Designing a minibinder against restriction endonuclease subunit S

The target was restriction endonuclease subunit S from Mesomycoplasma ovipneumoniae.

Target sequence: MSKNSNIPEIRIKGFNPTWVKKRLGDALKHEQSWKYIESSTKYFNHGIPVLTPGKTFVLGYAKDTKNIKKASENSPIILFDDFTTQSRFINFNFKVRSSVLKLLINKNPKDNLHFHYLILQKIKHDVRHHVLHWLPLFVNFTFFQPDWSELQKISRLLKLLKTWLIKLEKKSTC

Starting binder sequence: MSKRDEEALEKLNEFAEEKGIDIERSARIIANIFKQAEERGWDVGDILAALAKDPDVRAMAEFLLQQ

In silico complex, binder last:
């Protein structure tokens, strides 16, 4: 039987090869951003960052602490521009400027949002001007997801290899 | 980093020497994989597939997973 190119083949012993095929729409839920819009066009150089996922990531800061979207390292958010399909990974409190921005989080709060963010970044498609993309296109994208214990193993392995490289570089100094 | 992780890295060097693995070559391969992953937006599955291609790198990864 030929291998399915859409199923990752893990050739490293110690991993369980049974990764689950999922749709982004089954992994992520979206929230409209209208509740978190900064109404003032006057920005400051301190306060709550007002974000867009585009070229200018932080437009400025707001002093009004009402209607803040809360995020943290333990509760991150993906900020997704439904028109441009650009996105950013956010782990701090923020406000936004536009209601076309969607806030994406895991449907299962124990899933790893950064992993789903990387999957989102892999999607290649023609951006259609003047249309929204999340519901008609992105929710149907499929991918393979490791379970939590597998992802922990992967994260530790990659951390160890990166640290090993750093240690080798230090030893090579004369 | 944890004591377990420090011991794992010390044992990795010993493992590579015992198996005759060229550490400098393996380090260059691994460094390039991480560079490619960042530049091309690879997910962890892509990185694992790349790590598995070279037998020495694969053996080192498998050793670390046992630690």
């Amino acid at each position: 039987m030929s291998k399915n190119s859409n199923i990752p083949e893990i050739r490293i012993k110690g991993f369980n090869p049974t990764w689950v095929k999922k749709r982004l729409g089954d992994a992520l839920k979206h929230e409209q951003s209208w509740k978190y819009i900064e109404s003032s066009t006057k920005y400051f150089n301190h306060g709550i960052p007002v974000l867009t996922p585009g070229k200018t990531f932080v437009l400025g800061y707001a002093k009004d602490t009402k209607n803040i979207k809360k995020a943290s390292e333990n509760s991150p958010i993906i900020l997704f521009d439904d028109f441009t399909t650009q996105s950013r990974f956010i782990n701090f409190n923020f406000k936004v400027r536009s209601s076309v921005l969607k806030l994406l989080i895991n449907k299962n709060p124990k899933d790893n949002l950064h992993f789903h963010y990387l999957i989102l970044q892999k999607i290649k498609h023609d951006v259609r001007h003047h249309v929204l993309h999340w519901l008609p296109l992105f929710v149907n994208f499929t991918f393979f997801q490791p379970d939590w214990s597998e992802l922990q193993k992967i994260s530790r392995l990659l951390k160890l290899l990166k640290t090993w490289l750093i240690k080798l570089e230090k030893k090579s100094t004369c | 980093m944890s004591k377990r992780d420090e011991e794992a890295l010390e044992k990795l060097n010993e493992f590579a020497e015992e198996k005759g693995i060229d550490i400098e070559r393996s380090a260059r391969i691994i460094a390039n994989i991480f560079k490619q992953a960042e530049e091309r937006g690879w997910d962890v599955g892509d990185i694992l597939a790349a790590l598995a291609k070279d037998p020495d790198v694969r053996a080192m990864a498998e050793f670390l997973l046992q630690q």

Every structure and binding effect described here was computed, and none was measured.

The first trial swapped the binder's D to T at position 46, L to K at position 51 and L to K at position 64. Predicted binding was greatly reduced. In helix 3, D46 had formed a salt bridge with target K122 and L51 had rested on target L161, while L64 in helix 4 had lain against target L157, L160 and L161. The variant could not be placed reliably. Lysines probably suited that oily surface poorly, though the lost bridge may also have mattered. The starting sequence remained the working design.

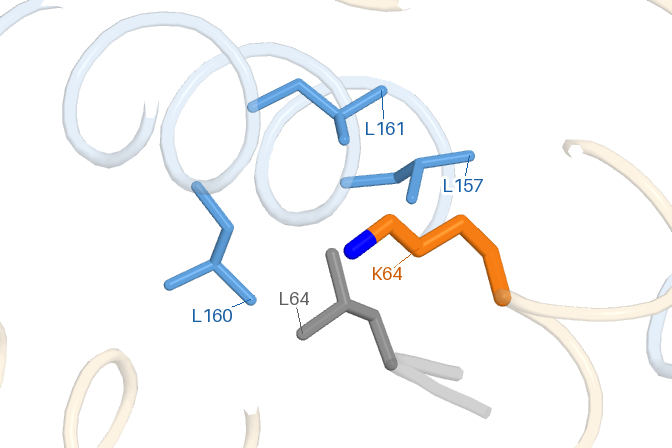
L to K at position 64, laid onto the earlier pose near target L157, L160 and L161, with the old side chain gray, the new one orange and target residues blue. In every panel, a dashed line is a polar contact in that particular model; the discussion ignores those that don't recur across predictions.

Next came D to I at position 5, L to I at position 48 and A to S at position 61. Predicted binding was essentially unchanged, and the swaps were dropped. In helix 1, I5 gave up salt bridges to target R156 and K159, suggesting these were dispensable. I48 stayed on target F15 and I154, trading W19 for I12, and the small S61 kept alanine's contacts with target I12 and L157.

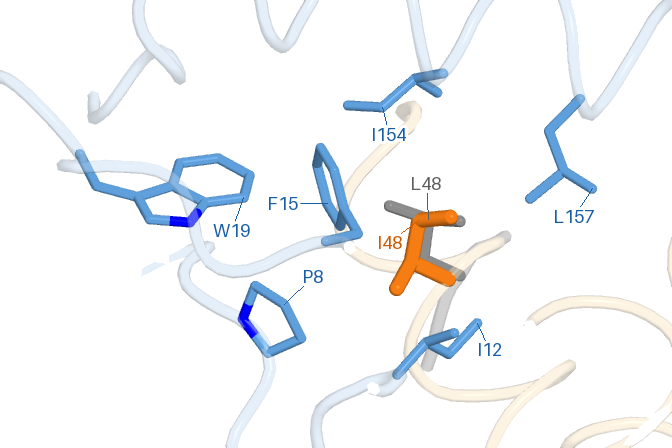
L to I at position 48, with target P8, I12, F15, W19, I154 and L157.

The third trial combined S to G at position 26, A to I at position 27 and Q to N at position 66. Predicted affinity rose, and this became the working design. In helix 2, A27 had reached only target W164, whereas isoleucine also reached L165 and L168. G26 made no lasting contact, and N66 only grazed target I12. Fuller coverage of the hydrophobic patch was the likeliest explanation, although no swap was tested alone.

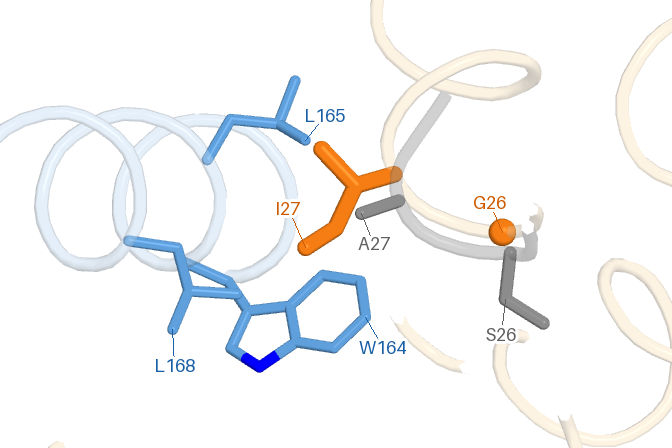
A to I at position 27 and S to G at position 26, with target W164, L165 and L168.

A to M at position 16, in helix 1, left predicted binding about the same and was not kept. Methionine reached target W164, which alanine had not, but binder I23 lost its contact with that ring. One contact may simply have replaced another.

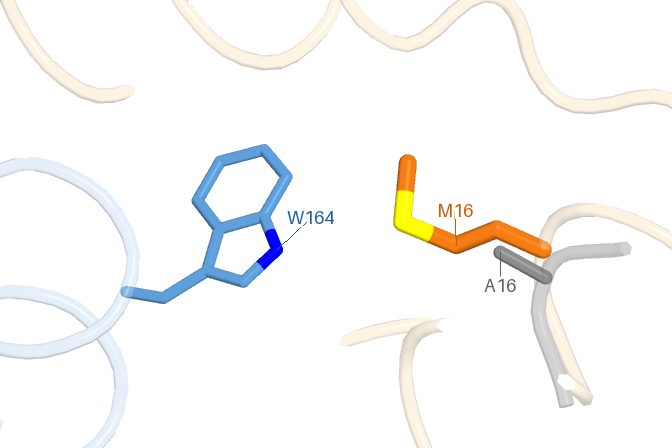
A to M at position 16, with target W164.

The fifth trial made three swaps in helix 2: I to T at position 23, I to A at position 27 and A to D at position 31. The calculation disfavored them, so the working design stood. T23 still touched target W164, but A27 no longer reached L165 or L168, and D31 pressed a charged side chain against L165. Both thinner packing and more polarity could have hurt on this nonpolar patch.

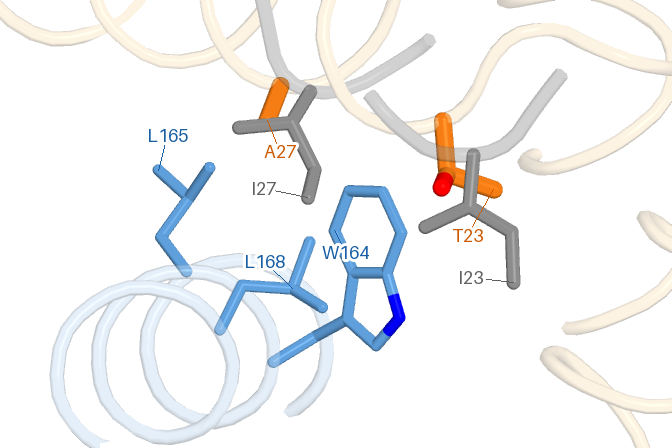
I to A at position 27 and I to T at position 23, with target W164, L165 and L168.

With Q to E at position 36, predicted affinity held level, and the swap was set aside. Neither side chain at this helix 2 site made steady contact with the target, so the new charge apparently had no partner.

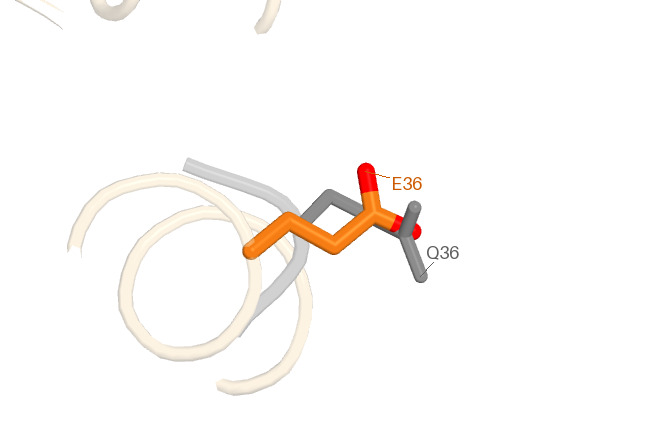
Q to E at position 36, with no target residue close enough to draw.

G to S at position 41 was predicted to strengthen binding, and it joined the working design. In the loop between helices 2 and 3, glycine had only brushed target K122, while serine settled against target Q121. A small polar side chain plausibly suited that polar neighbor, and it may also have steadied the loop.

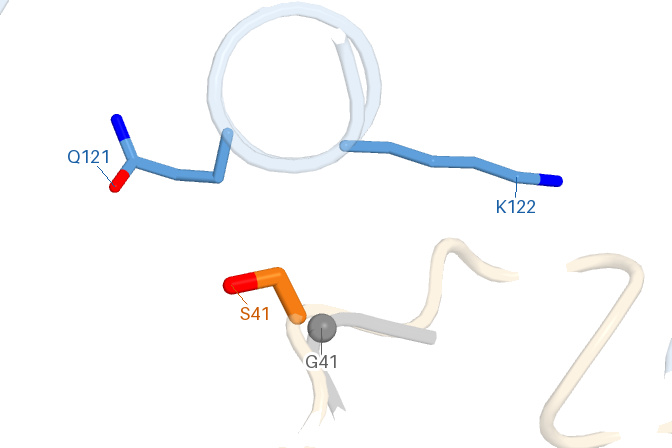
G to S at position 41, with target Q121 and K122.

The eighth trial brought together L to F at position 12, F to Q at position 34 and D to Y at position 46. These were predicted to destabilize the complex severely and were discarded. F34 in helix 2 had spanned target L158, L161, K162 and L165, but glutamine retained only L158. Y46 lost the salt bridge to target K122, and the binder shifted. F12 added target L161 to its W164 contact, evidently too little to offset the probable cost of losing the ring at 34 and the acid at 46.

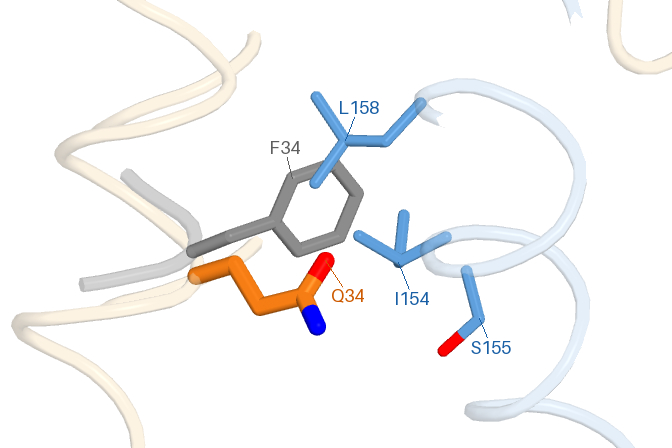
F to Q at position 34, with the old binder laid onto the new pose beside target I154, S155 and L158.

Then came L to R at position 12, I to R at position 30 and L to D at position 64. Predicted affinity fell, and none was retained. R12 left target W164, R30 lost W164 and L165, and D64 lost L160 and L161. The hydrogen bond from binder N13 to target W164 also disappeared. The charged side chains seemed poor substitutes for nonpolar ones along this hydrophobic helix face.

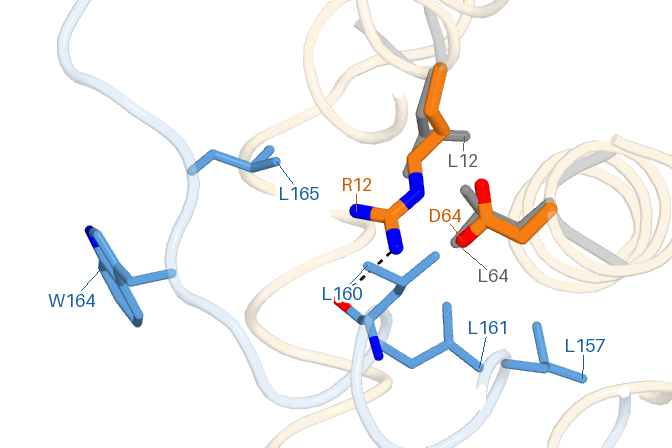
L to D at position 64 and L to R at position 12, with target L157, L160, L161, W164 and L165.

The tenth trial changed only L to N at position 48. Predicted binding was sharply reduced, and leucine stayed. L48 in helix 3 had leaned on target I154, while the asparagine variant yielded no trustworthy arrangement of the complex. Since the similarly sized isoleucine had been tolerated, nonpolar character was probably what this site needed.

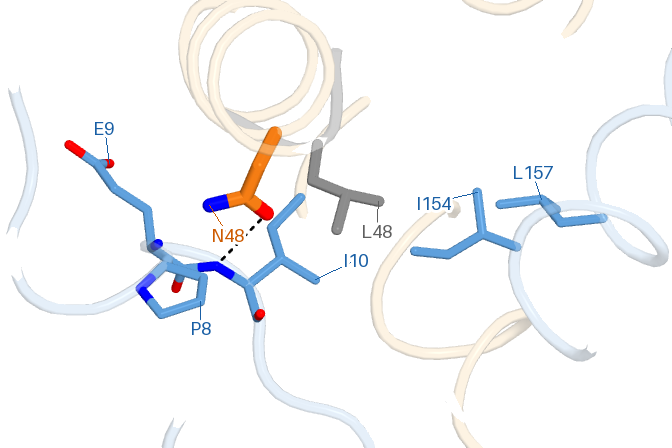
L to N at position 48, with target P8, E9, I10, I154 and L157.

Another trial joined D to N at position 46, L to N at position 48 and L to A at position 65. The calculation strongly disfavored the set, and it was dropped. In a shifted pose, N46 lacked the bridge to target K122, and N48 hydrogen-bonded to target E150 instead of resting on I154. L65 in helix 4 had touched target I10, R11, I12, K153 and L157, but alanine kept only K153. The swap at 48 had been so damaging alone that the cost of the others remained unclear.

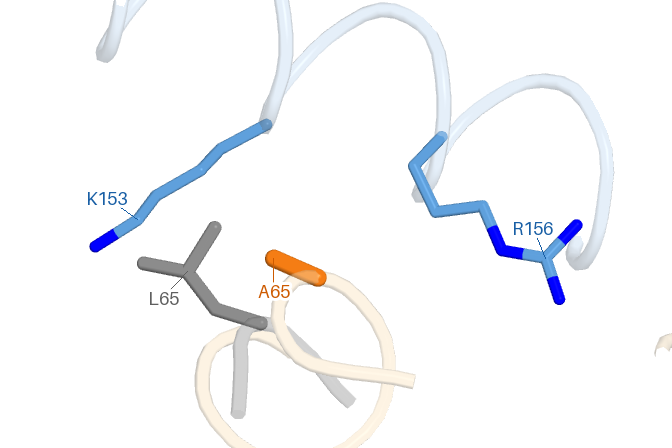
L to A at position 65, with the old binder laid onto the new pose beside target K153 and R156.

R to A at position 4, D to E at position 5 and L to S at position 51 together left predicted binding unchanged, and were not adopted. A4 removed a positive charge from beside target R156, and E5 bridged to target K159 instead of R156. S51 gave up target L161, while binder V44 gained target I154 and L158. Leucine at 51 thus appeared replaceable, at least in this combination.

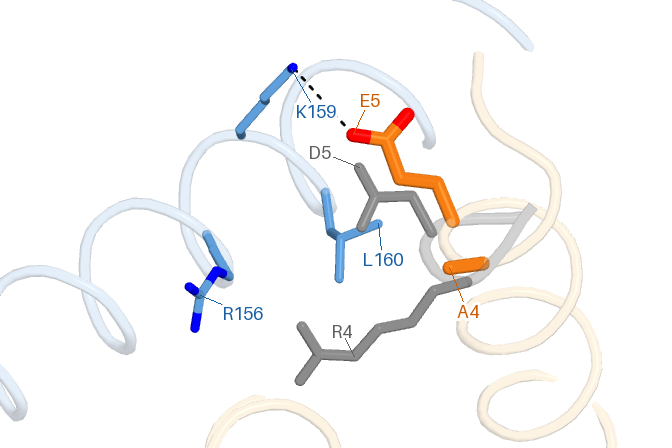
D to E at position 5 and R to A at position 4, with target R156, K159 and L160.

I to W at position 27 made no clear difference to predicted affinity, so isoleucine stayed. Tryptophan covered target W164, L165 and L168 and extended to L161. However, binder L12 and N13 lost their contacts with W164, so the extra bulk may have cost as much as it gained.

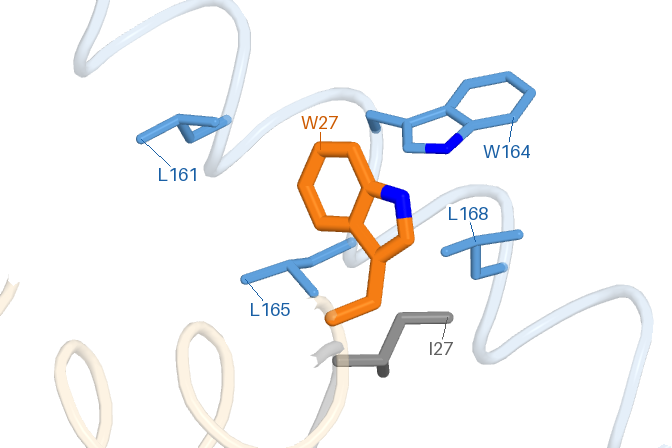
I to W at position 27, with target L161, W164, L165 and L168.

The fourteenth trial swapped R to E at position 4, R to K at position 40 and W to Y at position 42. Predicted binding improved, and all three entered the working design. R4 had sat near the like-charged target R156, which E4 only skimmed. K40 stayed clear of the target, and Y42, like tryptophan, only brushed target L118. Elsewhere, binder A8 met target L160, and N66 hydrogen-bonded to the backbone of target K13. An acid near R156 may have helped, but it was not isolated, and removing the arginine had brought no gain in the trial with A4.

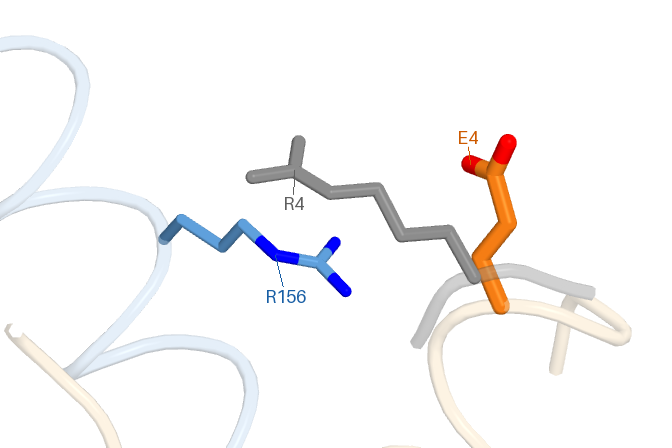
R to E at position 4, with target R156.

Next were A to V at position 8, L to A at position 12 and L to H at position 51. They were predicted to weaken binding greatly, and the working design stood. A8 had touched target L160, L12 target W164 and L51 target L161. No dependable complex emerged, so crowding at 8, a gap at 12 or a bulky polar ring at 51 could only be suspected.

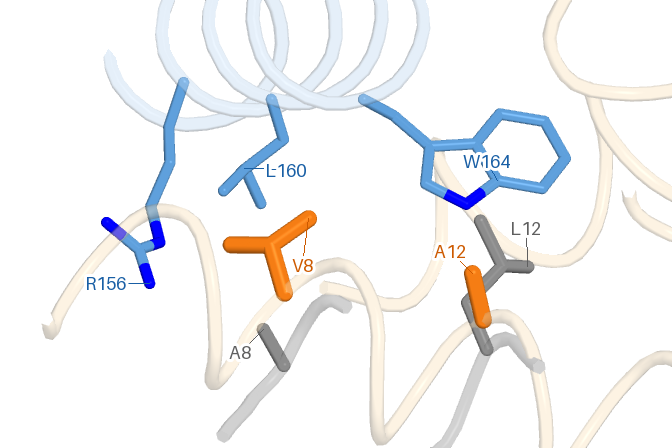
A to V at position 8 and L to A at position 12, laid onto the earlier pose near target R156, L160 and W164.

With E to R at position 6, A to H at position 61 and E to K at position 62, predicted affinity fell steeply, and the swaps were abandoned. E6 had lightly touched target K167, E62 had grazed target I10, and A61 had sat against target L157. The variant's placement was uncertain. Histidine may have been too large where alanine and serine had fitted, and the charge reversals may have been unwelcome near basic target residues.

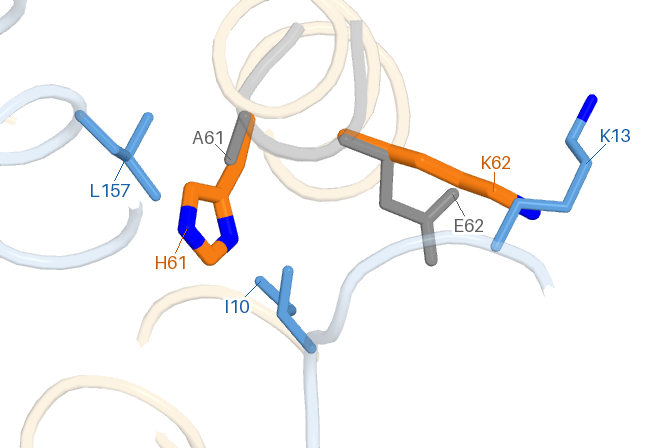
A to H at position 61 and E to K at position 62, laid onto the earlier pose near target I10, K13 and L157.

S to G at position 41 was predicted to destabilize the complex, so serine was retained. The loop lost its contact with target Q121 and again merely brushed K122. This mirrored the earlier gain and supported a contribution from the serine itself.

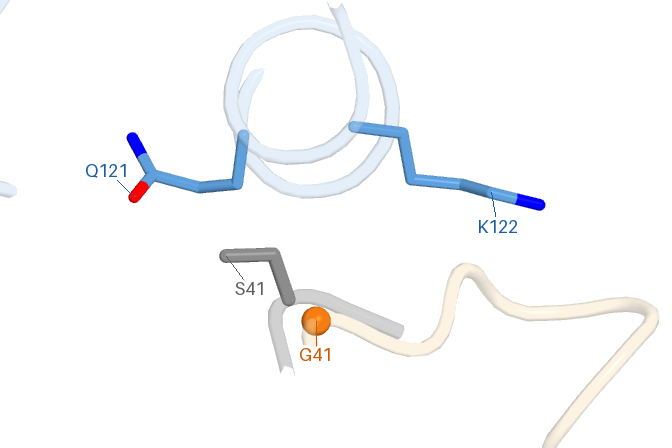
S to G at position 41, with target Q121 and K122.

A to V at position 52 left predicted binding much as it was, and was not kept. In helix 3, valine added target E9 to alanine's contact with I10, and binder R58 gained a salt bridge to E9. Binder A49 lost E9, however, and A8 lost target L160, so the changes may have balanced out.

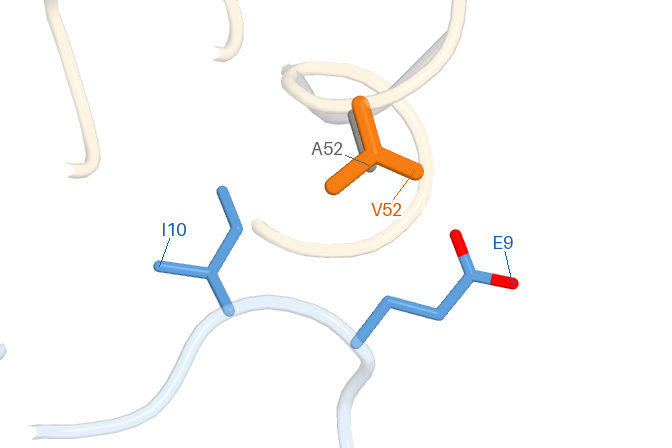
A to V at position 52, with target E9 and I10.

The best design overall came from the fourteenth trial. It carried E4, G26, I27, K40, S41, Y42 and N66, had a confidently modelled interface, and was predicted to bind far better than the start.

Final binder sequence: MSKEDEEALEKLNEFAEEKGIDIERGIRIIANIFKQAEEKSYDVGDILAALAKDPDVRAMAEFLLNQ

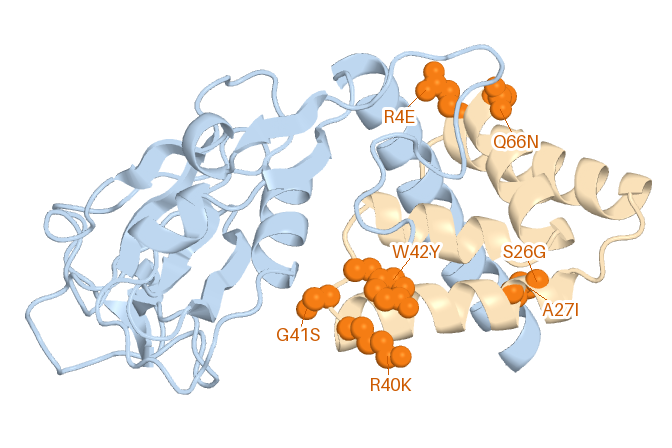
The whole final complex, with the target pale blue, the binder pale orange and side chains that differ from the start as orange spheres.

For this target, the predictions favored nonpolar coverage of the helix bearing I154, L157, L158, L160, L161, W164, L165 and L168. Binder L12, I27, I30, F34, L48, L64 and L65 supplied much of it, with the clearest evidence for an aliphatic side chain at 48. Isoleucine sufficed at 27, and small residues suited 8 and 61. At the polar edge, the calculations favored serine at 41 beside target Q121. With less certainty, they favored an acid at 46 for target K122 and at 4 near target R156.

The predictions disfavored asparagine at 48, glycine at 41, and combinations that put charges on the hydrophobic face or trimmed its large side chains. Extra bulk at 16, 27 or 52 brought no predicted gain, as each new contact came with losses elsewhere.